The target is bacterial translation initiation factor IF-1: MAYKPKSKPYKSNKKKSNKAPESNISKTPQTEPTASDQPEGFSVNKKGFIELEGQVLELLPNATFKVELENGHEILAHLSGRMRMHKIRLLPFDKVKIEMSPYDTTKGRITYRY

The starting design is a 75-residue helical minibinder: PPHYESLEEYLNSPEGRAAWRELYELGLRILLDHGRSKSVADAIFDKYYAARKEYKELIDVVFDILAEILAIIAQ

Structure prediction before any mutation:
Amino acid sequence: MAYKPKSKPYKSNKKKSNKAPESNISKTPQTEPTASDQPEGFSVNKKGFIELEGQVLELLPNATFKVELENGHEILAHLSGRMRMHKIRLLPFDKVKIEMSPYDTTKGRITYRY
Amino acid sequence: PPHYESLEEYLNSPEGRAAWRELYELGLRILLDHGRSKSVADAIFDKYYAARKEYKELIDVVFDILAEILAIIAQ
């Protein structure tokens, strides 16, 4: 006559929703240097690619774009794989960041839309 | 925000000197990776620095420098 009820009747009275996330999403959108007035938008990233700024002139097939750099140079650029995965759509005159390999200065890769 | 009328003016600024250094380190790395010497890099960059008055913007000289480096490593 020994049985063990396997039910442990305890009530989960957990209406105190526990998760006020203490993530204070305060506006901590800094700690980076403020937007400097860099006149060129030129830099070399740690991967050895050149980062440039430009403006979309024309939409071409296969997510390819004609982009004008600030000095009037035109290059052909394609969306990065990340931007394609996120289905980013560009329009003429959109400002973009371009990553250019120093080994092929006729083409670029669009990595960001401003 | 400062606006520059020429590459020479830009390169006299701290921002321009930093950008030139980045470009030099990139060009030097490419040349070294392809079996060229630092003296080849120095010769190229000294030439374009000396010609800085002929350029309006840094990006113009970037394309010319890279074209020369690519021609060298392709031979």
């Amino acid at each position: 006559m020994a049985y063990k009820p396997k039910s442990k009747p305890y009530k989960s009275n957990k209406k105190k929703s526990n998760k006020a996330p203490e993530s204070n999403i305060s506006k901590t959108p800094q700690t980076e240097p403020t937007a400097s007035d860099q006149p060129e938008g030129f830099s070399v990233n740690k991967k050895g690619f050149i980062e440039l700024e430009g403006q979309v002139l024309e939409l071409l097939p296969n997510a390819t774009f004609k982009v004008e750099l600030e000095n009037g140079h035109e290059i052909l650029a394609h969306l990065s794989g990340r931007m394609r995965m996120h289905k980013i759509r560009l329009l003429p005159f959109d400002k973009v960041k371009i990553e250019m390999s120093p080994y092929d200065t006729t083409k670029g890769r669009i990595t960001y839309r401003y | 925000p400062p606006h520059y009328e020429s590459l020479e003016e830009y390169l006299n600024s701290p921002e321009g000197r930093a950008a030139w250094r980045e470009l030099y380190e990139l060009g030097l790395r490419i040349l070294l990776d392809h079996g060229r010497s630092k003296s080849v890099a120095d010769a190229i960059f000294d030439k374009y620095y000396a010609a800085r008055k002929e350029y309006k913007e840094l990006i113009d000289v970037v394309f010319d420098i890279l074209a020369e480096i690519l021609a060298i490593i392709a031979q």

The site combines nonpolar strand residues of the target (Val44, Ile50, Leu52, Leu69, Met100) with loops carrying Phe42, Asn71, Pro102 and Tyr103. Binder helices 2 and 4 lie across it. Binder Leu23, Leu58 and Val62 gather around target Phe42, while binder Ile30 and Leu70 cover target Pro102 and Tyr103. Every structure and outcome here comes from computation, not experiment.

## Trial 1: Y10F + L70R

Y10F + L70R comes out level with the start in the prediction. Binder Phe10 rests against target Glu40, as the tyrosine does. Binder Arg70 stays against target Tyr103 and trades leucine's packing on target Pro102 for a hydrogen bond to its backbone. The start remains the parent sequence.

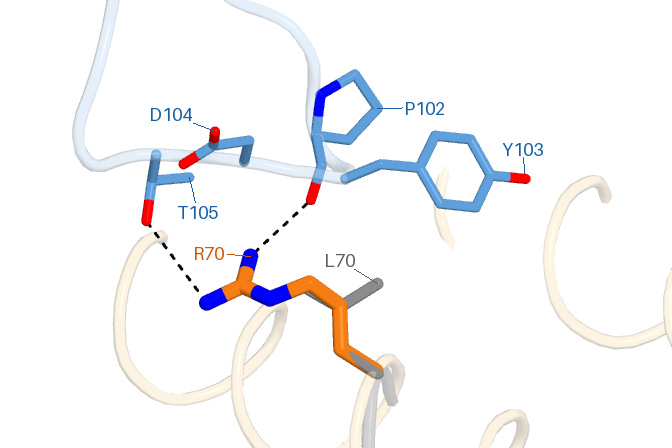
L70R near target Pro102 and Tyr103, with the old binder laid onto the new pose, the old side chain gray, the new one orange and target residues blue. Each close-up shows one of several predicted models, with close polar atoms joined by dashes; some don't hold up in repeat predictions, and the text doesn't count them.

## Trial 2: P2N + V62I

The prediction ties P2N + V62I with the parent sequence, so neither change is kept. Binder position 2 has no lasting target contact either way. Binder Ile62 meets target Phe42 just as valine does, and its extra carbon finds no new partner.

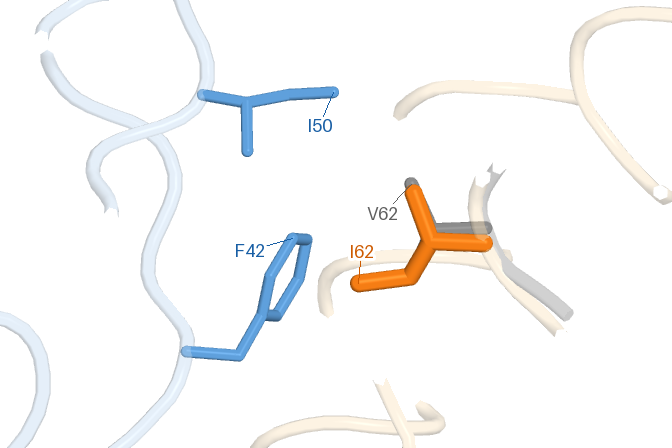
V62I beside target Phe42 and Ile50.

## Trial 3: D60S

D60S comes out ahead in the prediction and enters the parent sequence. Binder Ser60 keeps aspartate's hydrogen bond to target Asn71 without the accompanying packing, and in the shifted pose binder Ile59 leaves target Leu69. These losses do not explain the gain, though a small, neutral side chain may cost less to strip of water than a carboxylate.

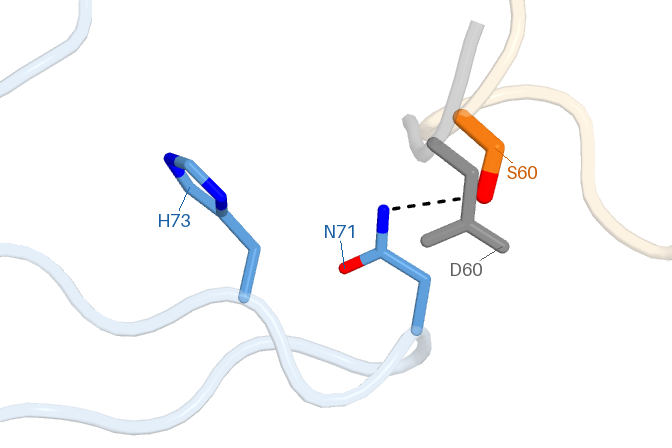
D60S with target Asn71 and His73.

## Trial 4: E25Y + F63H

E25Y + F63H draws level in the prediction and is set aside. Binder position 25 stays outside the interface. Binder Phe63 contacts target Leu69, His73, Met100 and Thr105, whereas the smaller, more polar His63 reaches only Thr105. The binder also moves off target Asn71, but its Tyr10 gains contacts with target Gly41 and Phe42, which may compensate.

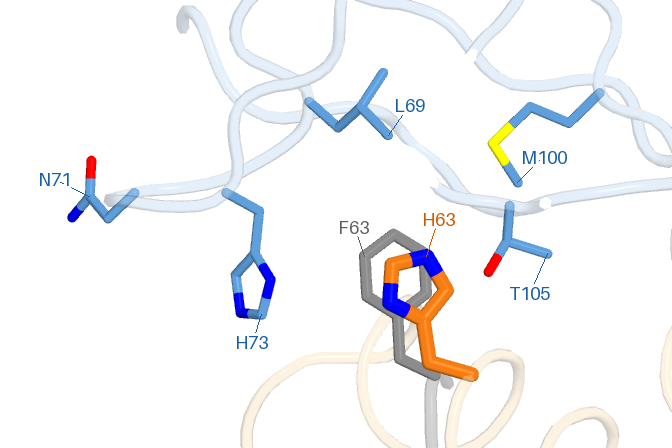
F63H among target Leu69, His73, Met100 and Thr105.

## Trial 5: E57N + L70R

With E57N + L70R, the design comes out far ahead in the prediction, and both changes carry forward. Binder Glu57 lies against target Glu70 and Asn71; Asn57 stays against Glu70 and hydrogen-bonds to its backbone, plausibly also easing repulsion between the acids. Binder Arg70 retains leucine's contact with target Tyr103 and adds hydrogen bonds to target Thr105 and the Pro102 backbone. Binder Ser60 loses its bond to target Asn71.

Neither change is tested alone, and the tie in trial 1 suggests that any benefit from L70R depends on the surrounding sequence.

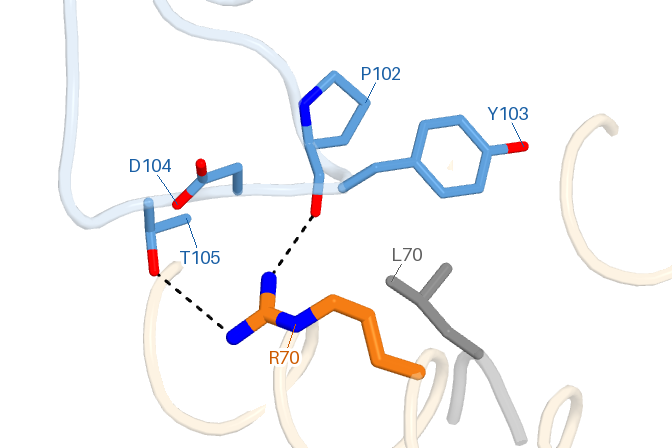
L70R beside the target loop from Pro102 to Thr105.

## Trial 6: Y4F + F63R

Y4F + F63R falls far behind in the prediction and is dropped. No reliable pose emerges, so the new contacts are unknown. Binder Tyr4 has no regular target partner, which casts suspicion on placing a charge where binder Phe63 meets target Leu69 and Met100, although the pair cannot prove this.

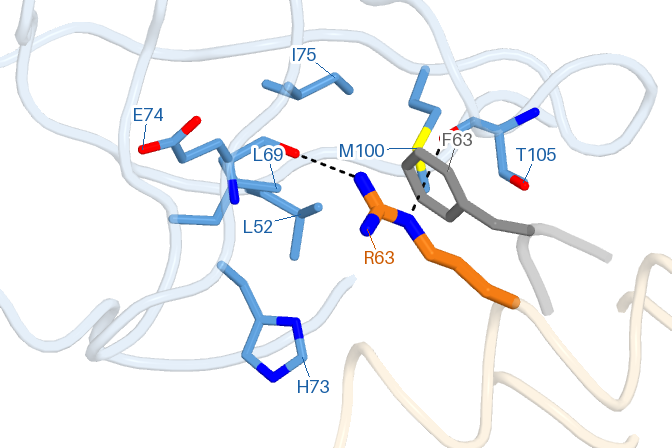
F63R with target Leu69, His73, Met100 and Thr105.

## Trial 7: A18R + I59T

The prediction puts A18R + I59T ahead, and both join the parent sequence. Binder Ala18 has no stable target contact, but the long Arg18 reaches the backbone of target Phe42 with a hydrogen bond. Binder Thr59 keeps isoleucine's contacts with target Leu52 and Asn71 and gives up those with Phe42 and Glu70. The new bond may help, as may a more polar residue beside target Asn71; their shares cannot be separated.

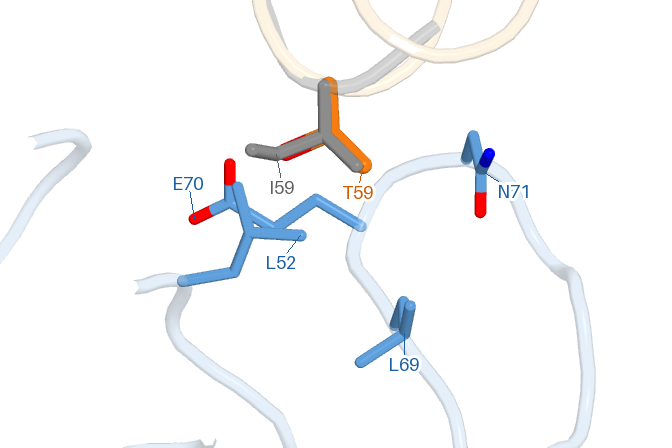
I59T near target Leu52 and Asn71, with the old binder laid onto the new pose.

## Trial 8: Y49T

Y49T comes out behind in the prediction, so the tyrosine stays. Neither residue at this position in binder helix 3 contacts the target consistently, leaving the result unexplained by contacts. The pose shifts, perhaps because a small, branched threonine supports the helical fold less well.

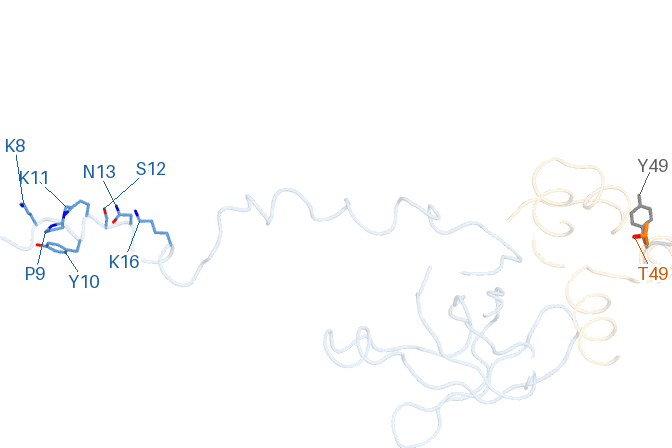
Y49T with target residues Lys8 through Asn13 and Lys16.

## Trial 9: S60A + R70Y

S60A + R70Y lands far behind in the prediction and is discarded. The variant cannot be placed on the target with confidence. Binder Ser60 only grazes target Asn71, whereas binder Arg70 bonds to the target Pro102 backbone and lies against Tyr103. Losing that flexible hydrogen-bond donor seems the likelier cause, but the serine may matter too.

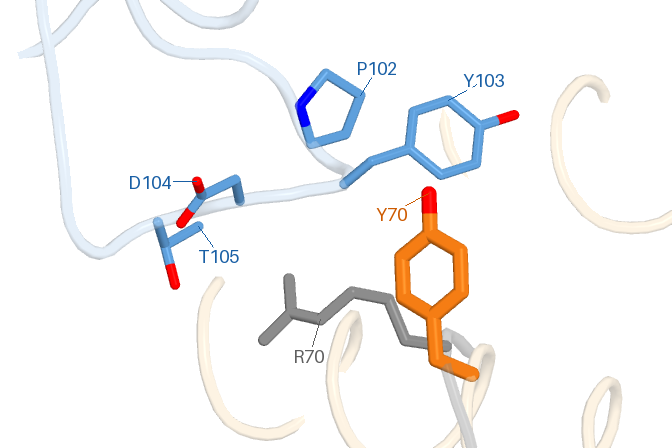
R70Y near target Pro102 and Tyr103, with the variant laid onto the earlier design's pose.

## Trial 10: E15R

E15R makes no clear difference in the prediction and is not retained. Binder Glu15 scarcely reaches target Glu40, while Arg15 forms a salt bridge with it. Binder Arg18 meanwhile loses its hydrogen bond to the target Phe42 backbone, so one polar interaction may simply replace another.

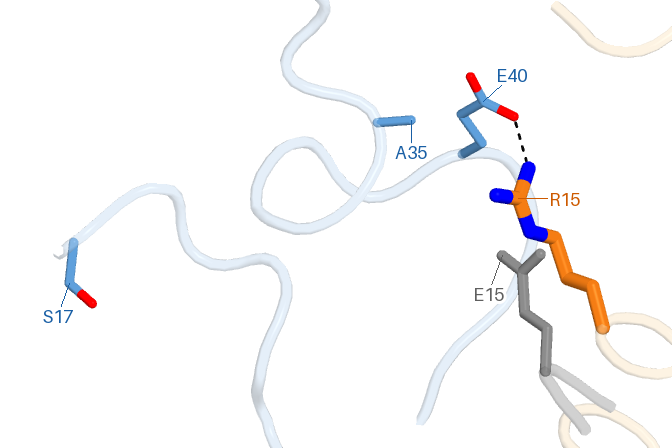
E15R with target Ser17, Ala35 and Glu40.

## Trial 11: E15R + A50S

E15R + A50S comes out even in the prediction, and the parent sequence stands. Here binder Arg15 only brushes target Glu40, like the glutamate it replaces, suggesting that the salt bridge is fragile. Binder Arg18 again loses its backbone bond, and binder position 50 remains off the interface.

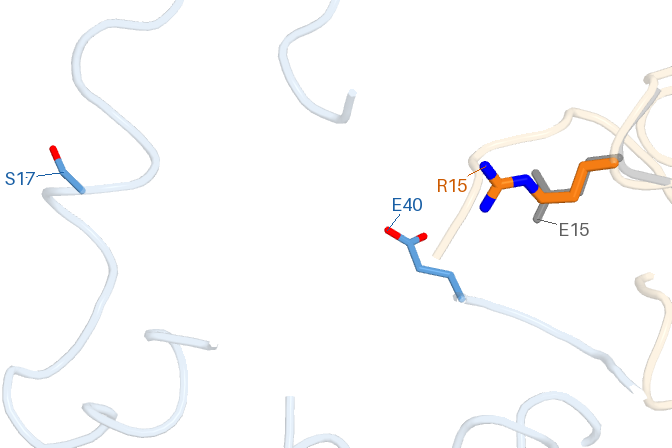
E15R with target Ser17 and Glu40.

## Trial 12: F45L + R52T

F45L + R52T matches the parent sequence in the prediction and is left out. Both changes shrink side chains in binder helix 3, and one removes a charge. The pose moves, but neither position engages the target steadily before or after.

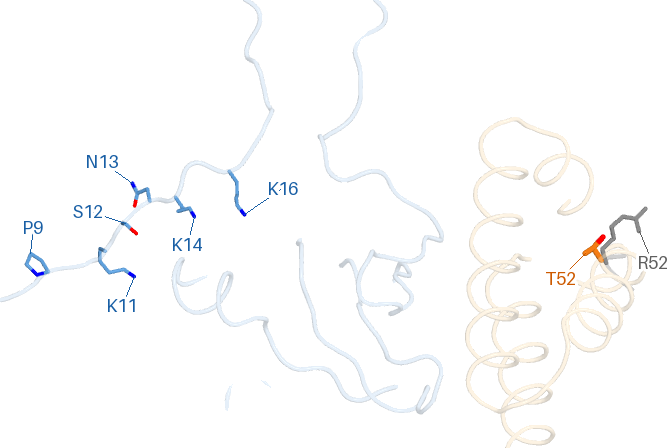
R52T with target Pro9, Lys11, Lys14 and their neighbours.

## Trial 13: F63T

On its own, F63T comes out behind in the prediction and is dropped. Binder Thr63 hydrogen-bonds to target Asn71 but gives up the ring's packing against target Leu69, His73, Met100 and Thr105. Binder Thr59 also gains a bond to target Glu70. These polar contacts apparently cannot make up for an aromatic ring covering the patch.

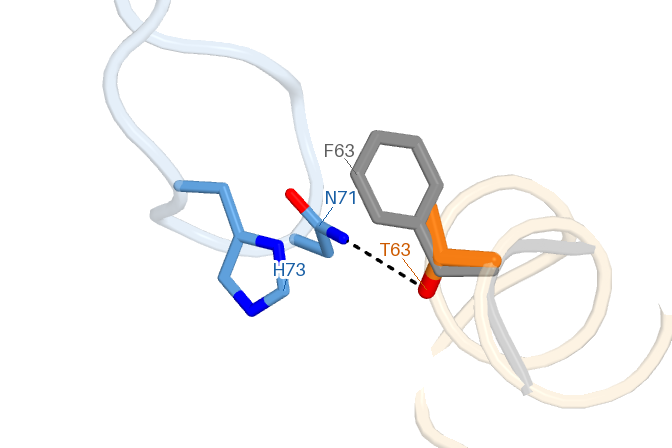
F63T near target Asn71 and His73, with the old binder laid onto the new pose.

## Trial 14: F45S + F63Y

For F45S + F63Y the prediction is a tie, and neither carries forward. Binder Tyr63 preserves phenylalanine's contacts and adds a hydrogen bond to the target Thr105 backbone, consistent with the ring mattering more than the hydroxyl. Binder Thr59 slips off target Leu52, and binder position 45 still has no regular partner.

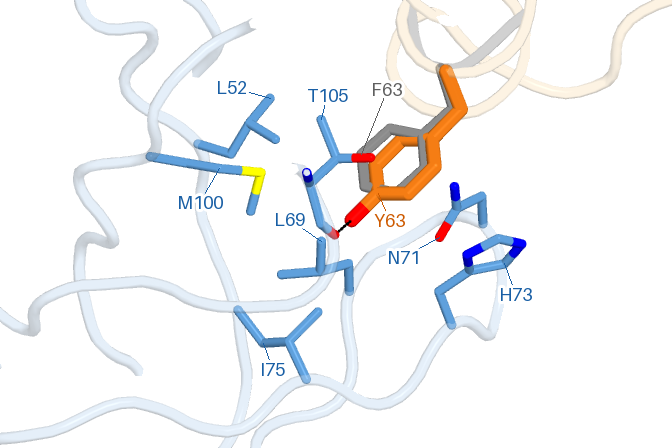
F63Y among target Leu69, His73, Met100 and Thr105.

## Trial 15: I30Q + Y49F

I30Q + Y49F comes out far behind in the prediction and is rejected. Binder Gln30 still meets target Pro102 and Tyr103, and binder position 49 makes no sustained contact. As the pose shifts, binder His34 leaves target Tyr103, and binder Arg18 and Leu58 leave target Phe42, which binder Tyr10 picks up. A polar amide may suit the proline and tyrosine rings poorly, but trial 8 shows that position 49 is sensitive too.

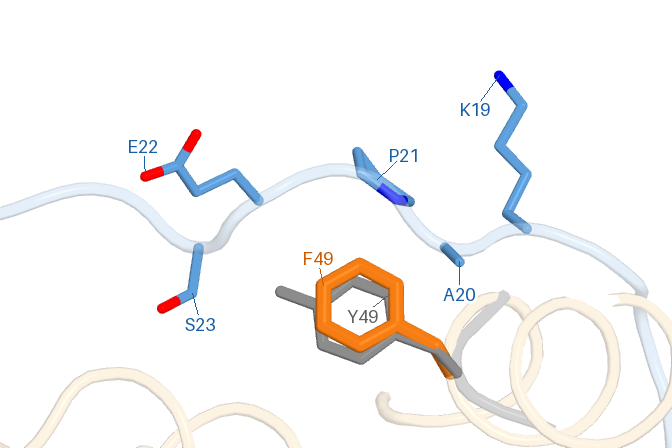
Y49F near target Lys19 through Ser23, with the old binder laid onto the new pose.

## Trial 16: R17K + E54F

The prediction leaves R17K + E54F level, so the parent sequence holds. Neither binder position has a persistent target contact before or after, and the added ring finds no target surface to cover. Binder Thr59 loses touch with target Leu52.

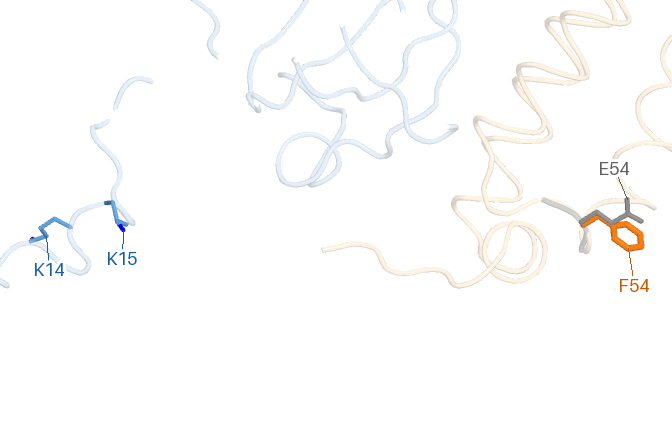
E54F with target Lys14 and Lys15.

## Trial 17: V62L + L66V

V62L + L66V comes out even in the prediction and is not adopted. Binder Leu62 extends valine's contact with target Phe42 to Ile50 and Leu52, while the shorter binder Val66 still reaches target Pro102. Packing lost between binder Glu22 and target Val44, and between binder Thr59 and target Leu52, may offset the wider coverage.

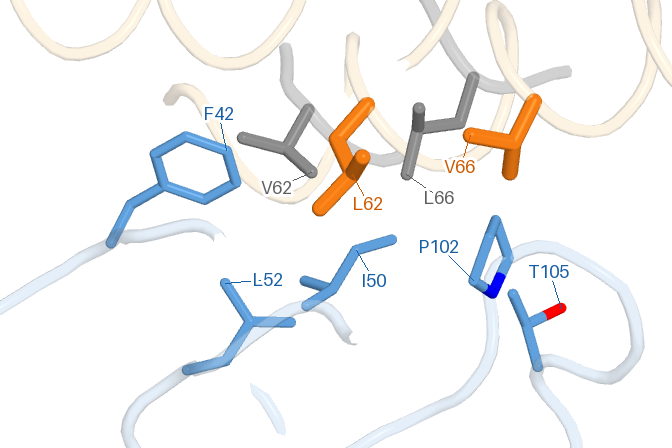
V62L + L66V with target Phe42, Ile50, Leu52 and Pro102.

## The resulting design

The best design is that of trial 7, which carries A18R + E57N + I59T + D60S + L70R. It comes out far ahead of the start in the prediction, with a confidently modelled interface.

Its sequence is: PPHYESLEEYLNSPEGRRAWRELYELGLRILLDHGRSKSVADAIFDKYYAARKEYKNLTSVVFDILAEIRAIIAQ

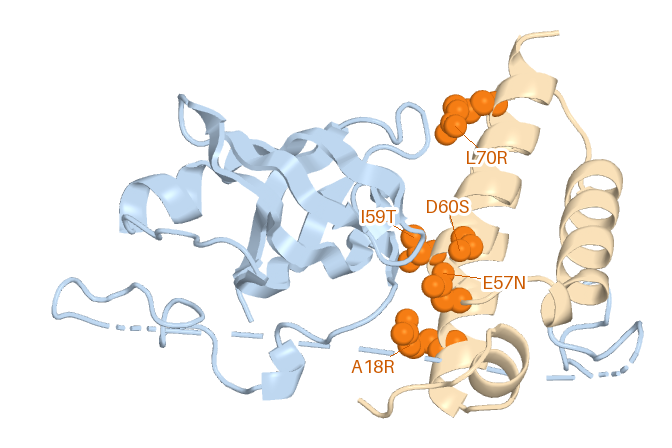
The whole final complex, with the target pale blue, the binder pale orange and side chains that differ from the start as orange spheres.

The predictions favor a nonpolar centre. Binder Leu23, Leu58 and Val62 surround target Phe42, and binder Leu26, Ile30, Leu66 and Ile73 cover target Pro102 and Tyr103 between them. Binder position 62 accepts valine, isoleucine or leucine in the combinations tried. Binder position 63 prefers an aromatic ring: phenylalanine and tyrosine both span target Leu69, His73, Met100 and Thr105, and a histidine variant holds level in a shifted pose.

Around that centre, the favored designs reach target backbone with polar side chains: binder Arg18 to target Phe42, binder Asn57 to target Glu70, and binder Arg70 to target Pro102. They also place the small, neutral binder Thr59 and Ser60 near target Asn71. Of these, only Ser60 shows its predicted benefit in isolation.

The predictions argue against threonine at binder position 63 or 49, even though Tyr49 lies outside the steady interface. F63R, I30Q + Y49F and S60A + R70Y also warrant caution, with the evidence coming only from paired changes. Extra contacts offer no predicted gain in several variants that lose others, so each change is best judged across the whole interface.